Binder design against 5-formyltetrahydrofolate cyclo-ligase

The target is 5-formyltetrahydrofolate cyclo-ligase from Lactobacillales.

Target sequence: MQTKQQVRQQGLAALQRLAQQPANKQQQEAILLQKLIDSAAFQSATVIGMTLNQPIEVATQPIIEATQAAGKRIVVPRTLPKRQMAFYELTPTTVLERSHFGVLEPQITGEPIVPDLMIVPGVVFSLDGWRVGFGGGYYDRYLAAHQMNTVALALKPQQVKVPDWSVDQFDVNLKHIITA

Starting minibinder sequence: MKALRFMYKFYKMIMGPKAMSFEEFKESMYDFLANGDDEDFSESGLESDNHEDFSFDVLDAIFF

The two are predicted to dock like this:
């Protein structure tokens, strides 16, 4: 049994090692994308939420392109105070801003939109639907407040069969874990 | 300074080639802590005995 911090540290190190093998990472990302677009969860969704991921994470640009090609709407998050977030539509005309730390966020253009499928980021995912990650503060709060279908895209170093950490009462169980 | 270097280690791992320099990160972090967007964070956490816990809590606020 590990602490969540131990899991985060080990998971980030493993993701960094994979990121230094771009051909391997890209092969896994292609598998994840194909499985996503073939899934019932993706096919039935009309508004898909996702993060503009950092380089260590699954690349989201190919997912954006596939989602647009399927005629579906994309919403991406912007931070709000007290670890809240809101989602705004991503279109070819959406203006992206950089936070203090260089994280891309959409400019506020209207009312926020709640997606019907969320692609949830994380550092480590268990195959039974639990996750550990730095997005846990924002995503756990958002998913507790808004019921929707959820999917994670797990690179090989992000996968464990069952959690080797204590699952908290505030952790949200993800409905689908897609693996590379 | 220990806490800032600890945070930067993981920030740099996540951002990769897009990471700002440590000096830029330090300035942004002090501004973030002073801005009051999240009153649960303060500069005193940088000096705490639990600075690694504080650091991951802050990183959770920076990244989704």
């Amino acid at each position: 049994m590990q602490t969540k911090q131990q899991v985060r540290q080990q998971g980030l190190a493993a993701l960094q090692r994979l990121a230094q093998q771009p051909a391997n990472k890209q092969q896994q990302e292609a598998i994840l994308l194909q499985k996503l677009i073939d899934s019932a969860a993706f096919q039935s969704a009309t508004v898909i939420g996702m993060t503009l991921n950092q380089p260590i994470e699954v690349a989201t640009q190919p997912i954006i392109e596939a989602t647009q090609a399927a005629g579906k709407r994309i919403v991406v998050p912007r931070t709000l105070p007290k670890r809240q977030m809101a989602f705004y539509e991503l279109t070819p005309t959406t203006v992206l801003e950089r936070s203090h730390f260089g994280v891309l966020e959409p400019q506020i253009t209207g009312e926020p939109i709640v997606p019907d499928l969320m692609i949830v980021p994380g550092v480590v995912f268990s195959l039974d639907g639990w996750r550990v990650g730095f997005g846990g503060g924002y995503y756990d709060r958002y998913l507790a407040a808004h019921q929707m279908n959820t999917v994670a895209l797990a690179l090989k170093p992000q996968q464990v069969k069952v959690p080797d950490w204590s699952v908290d009462q505030f952790d949200v169980n993800l409905k689908h874990i897609i693996t590379a | 300074m220990k806490a800032l270097r600890f945070m930067y280690k993981f920030y740099k791992m996540i951002m990769g080639p897009k990471a700002m320099s440590f000096e830029e990160f330090k300035e942004s972090m002090y501004d973030f802590l002073a801005n009051g967007d999240d009153e649960d964070f303060s500069e005193s956490g940088l000096e705490s005995d639990n600075h690694e816990d504080f650091s991951f809590d802050v990183l959770d606020a920076i990244f989704f």

All structures and binding effects described here are computed predictions, and nothing has been measured.

Trial 1, K18E, leaves the ranking about the same. The binder's loop residue Lys18 has no steady partner, while glutamate forms a salt bridge with target Arg98. The charges suit each other, but the loss of a backbone hydrogen bond between binder Phe64 and target Gly135 may offset the gain. The starting design remains the running best.

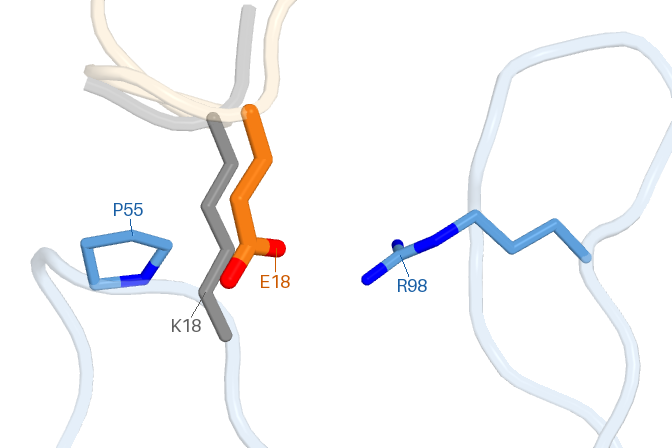
K18E beside target Pro55 and Arg98, with the old side chain gray, the new one orange and the target's residues blue. Only one of the repeated predictions is pictured each time, with dashes for its possible hydrogen bonds; only those that persist from model to model count as bonds in the text.

In trial 2, M13I makes no appreciable difference and is not kept. Met13, in the binder's first helix, lies against target Leu12, Ala13 and Gln16, whereas the shorter isoleucine reaches only Gln16. Methionine's extra reach appears to be worth little here.

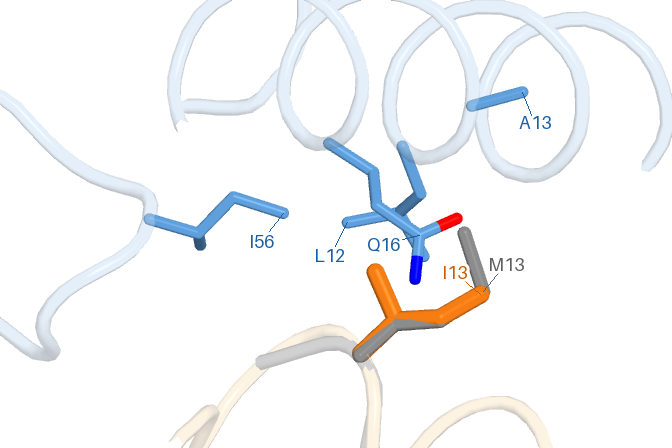
M13I with target Leu12, Ala13, Gln16 and Ile56.

Trial 3, M29A, gives a poorer predicted binder and is dropped. Both side chains touch target Phe101 from the binder's second helix, but alanine offers the ring much less nonpolar surface. Binder Met15 and Phe64 also lose contact with target Gly102 and Val103, respectively, suggesting that bulk at position 29 supports the packing nearby.

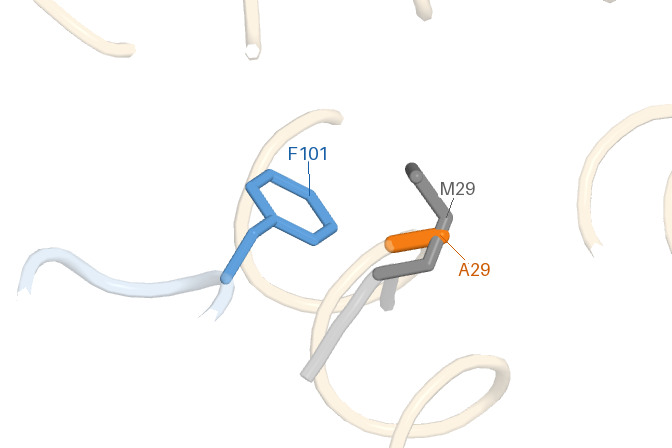
M29A next to target Phe101.

With I14E+F41Y+D60P+F63M in trial 4, the modelled interface deteriorates sharply, and the set is discarded. No reliable placement emerges, so only the old contacts can be read. Binder Ile14 and Phe63 share target Gln54 and Phe134, Phe41 rests against target Arg83, and Asp60 pairs with target Arg8. A charge in Ile14's largely nonpolar site and a proline in the fourth helix are both plausible causes, but neither is tested alone.

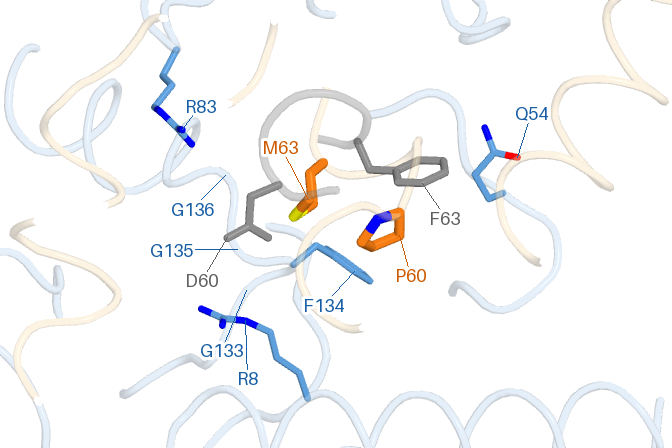
F63M and D60P with target Arg8, Gln54, Arg83 and Gly133 to Gly136.

Trial 5, Y11E+M13A+I14T+D60N, ranks far worse and is also set aside. The model cannot settle on a bound arrangement. The replacements remove the binder's Tyr11 ring, which touches target Phe101 and hydrogen-bonds to its backbone, shrink the side chains facing target Leu12, and neutralize the partner of target Arg8. Stripping so much nonpolar surface from the first helix probably contributes.

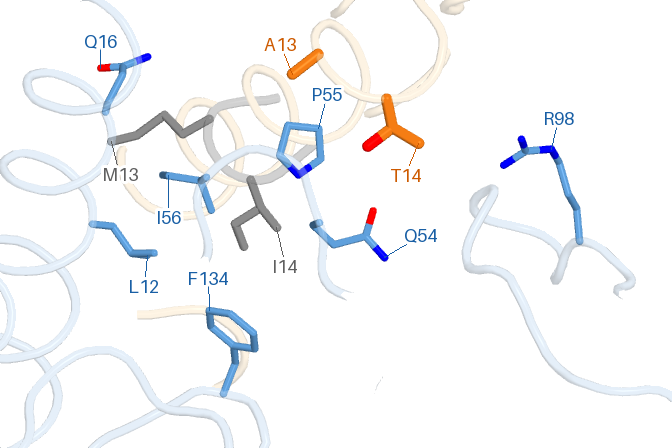
I14T and M13A, laid onto the earlier design's pose, with target Leu12, Gln16, Gln54, Pro55, Ile56, Arg98 and Phe134.

D57L, in trial 6, produces a comparable predicted binder, so the running best stands. Asp57 in the binder's fourth helix only grazes target Arg83, while leucine settles against it. Binder Asp40 takes over from Asp38 as that arginine's salt-bridge partner, and binder Asp60 loses its bridge to target Arg8. Gains and losses seem to cancel.

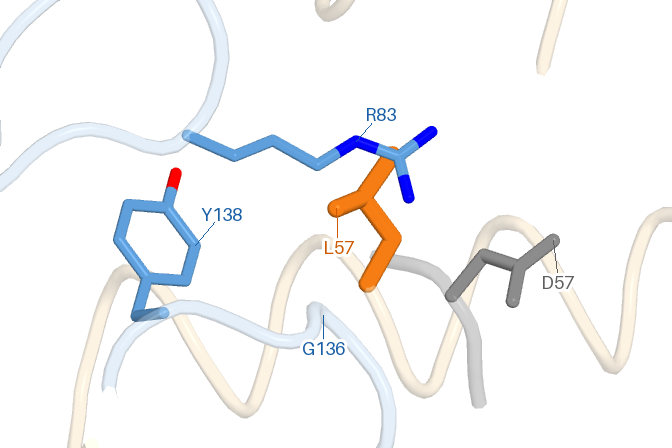
D57L with target Arg83, Gly136 and Tyr138.

In trial 7, D60G improves the modelled interface and becomes the running best. The binder's Asp60 had a salt bridge with target Arg8 and contact with target Phe134. Glycine gives up both and forms a backbone hydrogen bond with target Gly136, while binder Ile14 gains one with target Ile56. The likely explanation is fit: without a side chain, the fourth helix can sit more comfortably against the target's glycine-rich loop.

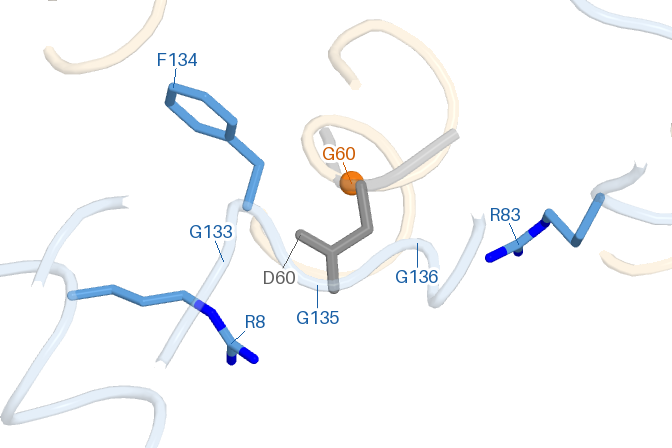
D60G with target Arg8, Arg83 and Gly133 to Gly136.

Trial 8, F10M+F25L+F41Y+F64Y, ranks worse and is not carried forward. In the binder's first helix, Met10 only brushes target Gln9 and Leu12, which phenylalanine covered. Binder Leu25 still meets target Phe101. Tyr41 hydrogen-bonds to target Tyr138 and Tyr64 to the backbone of target Pro77, but binder Ile14 and Ala61 lose backbone hydrogen bonds. The new polar contacts apparently do not repay the losses, though no single replacement can be blamed.

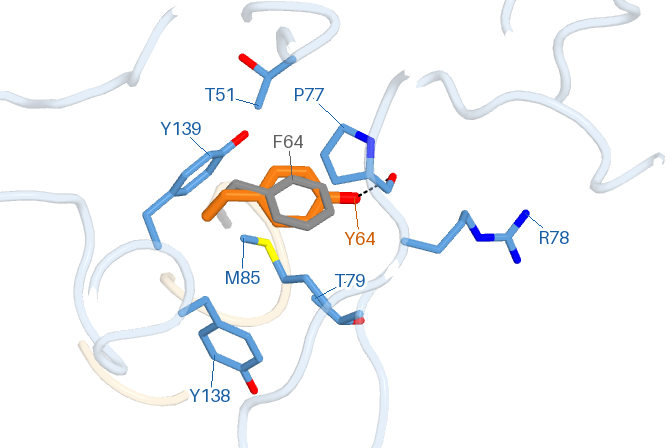
F64Y with target Thr51, Pro77, Arg78, Thr79, Met85, Tyr138 and Tyr139.

The modelled interface deteriorates with F56Q in trial 9, and phenylalanine stays. From the binder's fourth helix, Phe56 spreads across target Gln5, Arg8 and Gln9. Glutamine keeps Gln5 and hydrogen-bonds to Arg8 but loses Gln9. These target residues are polar, yet their side chains have carbon-rich stems, which seem better served by a broad ring than by a hydrogen bond.

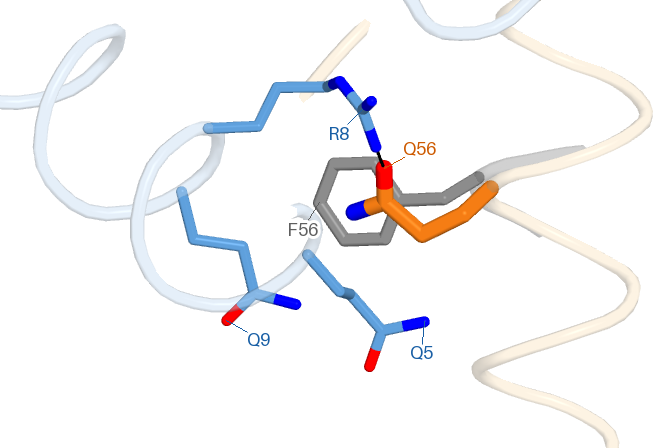
F56Q with target Gln5, Arg8 and Gln9.

Trial 10 repeats M13I, now alongside Gly60, and the ranking again holds level. This time the binder's isoleucine keeps both of methionine's partners, target Leu12 and Gln16, and adds target Ile56. The extra contact brings no evident advantage, and the running best is unchanged.

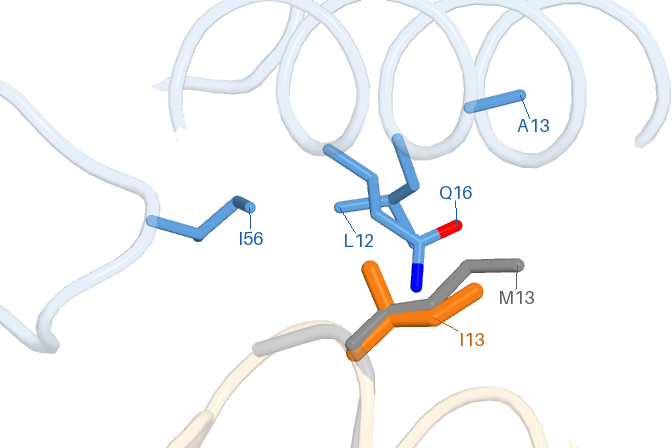
M13I in the Gly60 design, with target Leu12, Ala13, Gln16 and Ile56.

Trial 11, F25L+D57K+G60D+F64V, yields a much poorer predicted binder and is rejected. Binder Leu25 still touches target Phe101, and Lys57 brings a like charge to the edge of target Arg83. Asp60 puts a side chain against target Gly135, although the backbone bond to Gly136 survives. At the binder's C-terminus, Val64 retains target Met85, Tyr138 and Tyr139 but no longer reaches Thr51 or Pro77 to Thr79. Crowding at 60 and underfilling at 64 may both contribute.

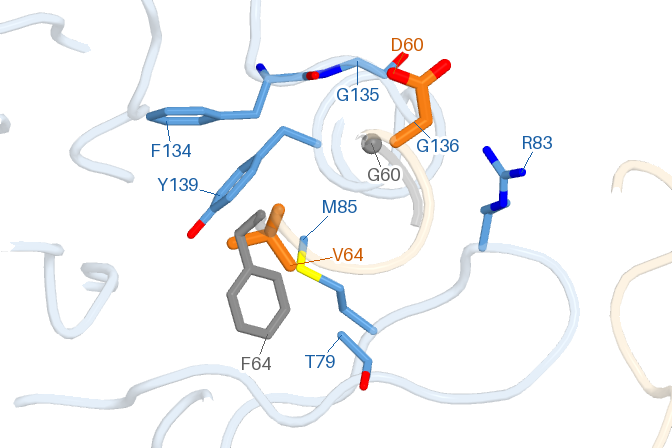
F64V and G60D with target Thr79, Arg83, Met85, Phe134 to Gly136 and Tyr139.

F25S alone, in trial 12, ranks far worse, leaves no dependable bound structure and is dropped. Phe25 in the binder's second helix is among the nonpolar side chains surrounding target Phe101. A small, polar serine would leave a gap there and might also loosen the binder's own fold.

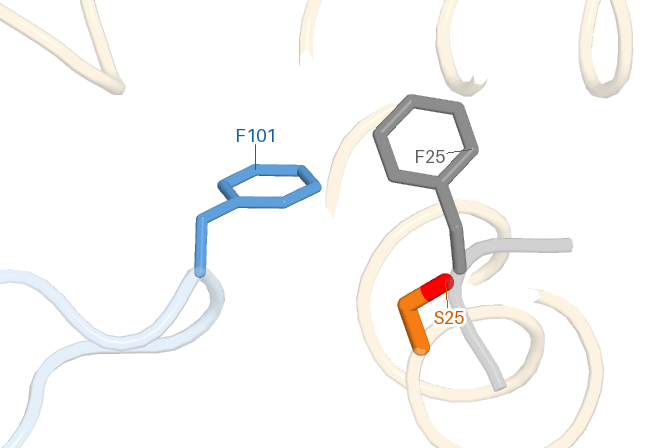
F25S next to target Phe101.

In trial 13, G60Y makes the modelled interface deteriorate severely, so glycine stays. Tyrosine keeps the backbone hydrogen bond with target Gly136 and presses against Gly135. Elsewhere, binder Ile14, Lys18 and Phe63 lose contacts with the target loop from Gln54 to Ile56. Because the Gly136 bond persists, glycine's advantage probably lies in its size, with a bulky ring disturbing how the binder sits.

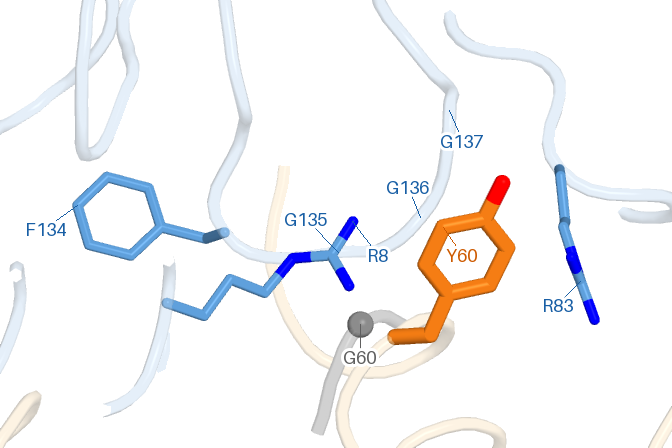
G60Y with target Arg8, Arg83 and Phe134 to Gly137.

Trial 14, F64L, gives a better predicted binder, which takes over as the running best. The binder's terminal leucine keeps target Pro77, Thr79, Met85 and Tyr138 while giving up Thr51, Arg78 and Tyr139. Binder Asp40 and Phe41 come into contact with target Arg83, and Glu52 with target Gln5, though some contacts with the Gln54 loop disappear. Leucine may fit this pocket with less strain, but the contacts alone do not explain the gain.

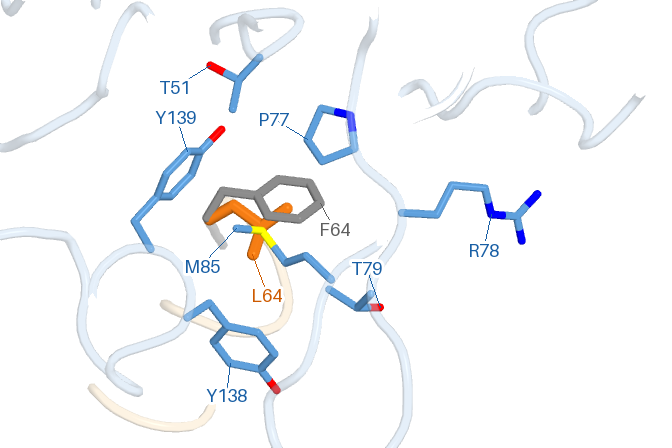
F64L with target Thr51, Pro77, Arg78, Thr79, Met85, Tyr138 and Tyr139.

With F10N+M15L+S28I+E52S, trial 15 ranks worse and is not retained. Binder Asn10 hydrogen-bonds to target Gln9 and still touches Leu12, but lacks the ring's surface. Leu15 only skims target Gly102, where methionine made firm contact. Ile28 stays against target His100 and Phe101 but cannot make serine's hydrogen bond to the His100 backbone. Ser52 preserves the contact with target Gln5. Any of the first three replacements could account for the decline.

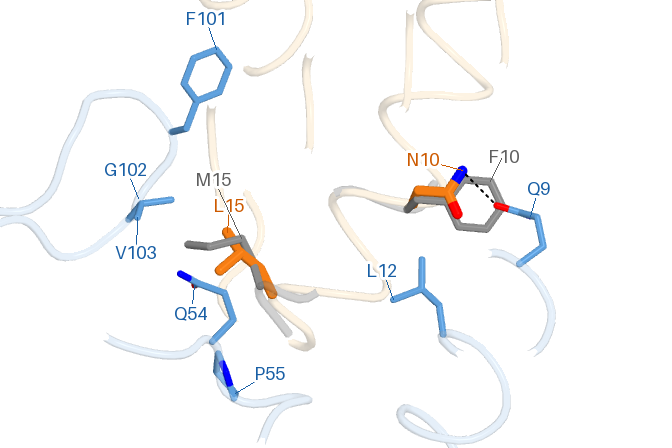
M15L and F10N with target Gln9, Leu12, Gln54, Pro55 and Phe101 to Val103.

The modelled interface improves in trial 16 with M13I+K18E+M29I+D53E, and all four enter the running best. Binder Lys18 had been close to the like charge of target Arg98, and glutamate turns that into a salt bridge. Ile13 touches target Leu12 as well as Gln16, Ile29 keeps a sizeable nonpolar group against target Phe101, and the longer Glu53 rests on target Gln5. M13I and K18E were each neutral on earlier designs, so the gain could come from the other two, the combination or the changed background.

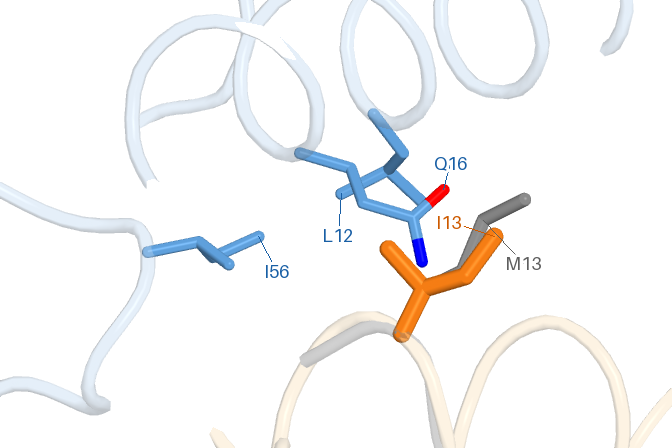
M13I with target Leu12, Gln16 and Ile56.

Trial 17, M20L+S28G+G60L+F63L, produces a far poorer predicted binder and is discarded. The binder's loop residue Leu20 adds target His100 to its Phe101 contact, but Gly28 loses the hydrogen bond to the His100 backbone and hardly meets either residue. Leu60 puts bulk against target Phe134, Gly135 and Tyr138. Leu63 keeps target Val103 and makes a backbone hydrogen bond to Gln54, but loses Phe134. The result fits the cost of bulk at position 60, although the other replacements may share in it.

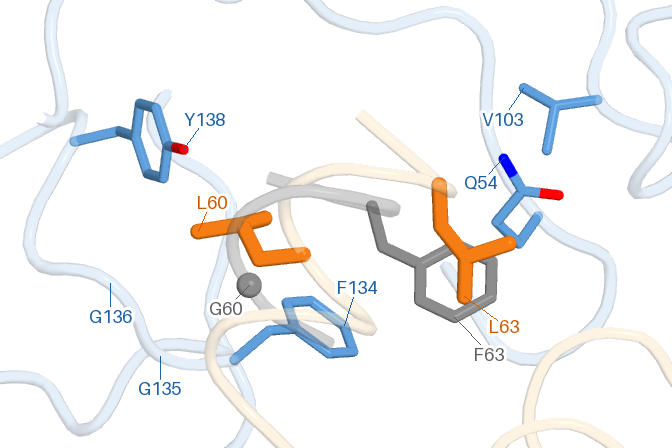
G60L and F63L with target Gln54, Val103, Phe134 to Gly136 and Tyr138.

The best design overall is that of trial 16, carrying M13I+K18E+M29I+D53E+D60G+F64L. It ranks far better than the start, and its interface is predicted with confidence.

Final sequence: MKALRFMYKFYKIIMGPEAMSFEEFKESIYDFLANGDDEDFSESGLESDNHEEFSFDVLGAIFL

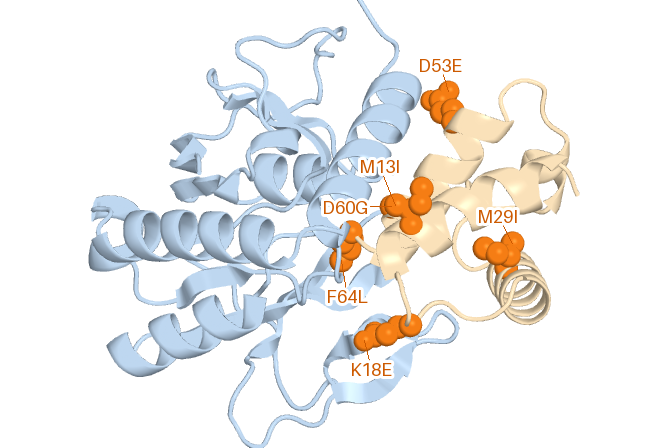
The final complex, with the target pale blue, the binder pale orange and the side chains that differ from the start as orange spheres.

The predictions favor a binder that surrounds target Phe101 with substantial nonpolar side chains, here Met20, Phe25, Ile29, Phe32 and Ile62, while binder Tyr11 and Ser28 hydrogen-bond to the neighbouring target backbone. Small replacements at 25 or 29 are costly. They also favor a ring at binder position 56, across target Gln5, Arg8 and Gln9. Binder Phe10, Ile14 and Phe63, which between them cover target Leu12, Ile56, Val103 and Phe134, look worth keeping, although they were changed only in combinations.

Near the C-terminus, the predictions reward fit over size. Binder position 60, facing the target's glycine-rich loop, does best as glycine, and every variant that puts a side chain back ranks far worse. Position 64 does best as leucine, among target Pro77, Thr79, Met85 and Tyr138. Position 13 accepts methionine or isoleucine. Acidic binder residues at 18, facing target Arg98, and at 40 and 57, facing Arg83, complement the target's charges, but no single replacement shows that a salt bridge improves predicted binding. The main things to avoid are bulk at 60, gaps around target Phe101, and trading broad nonpolar contact for an isolated hydrogen bond.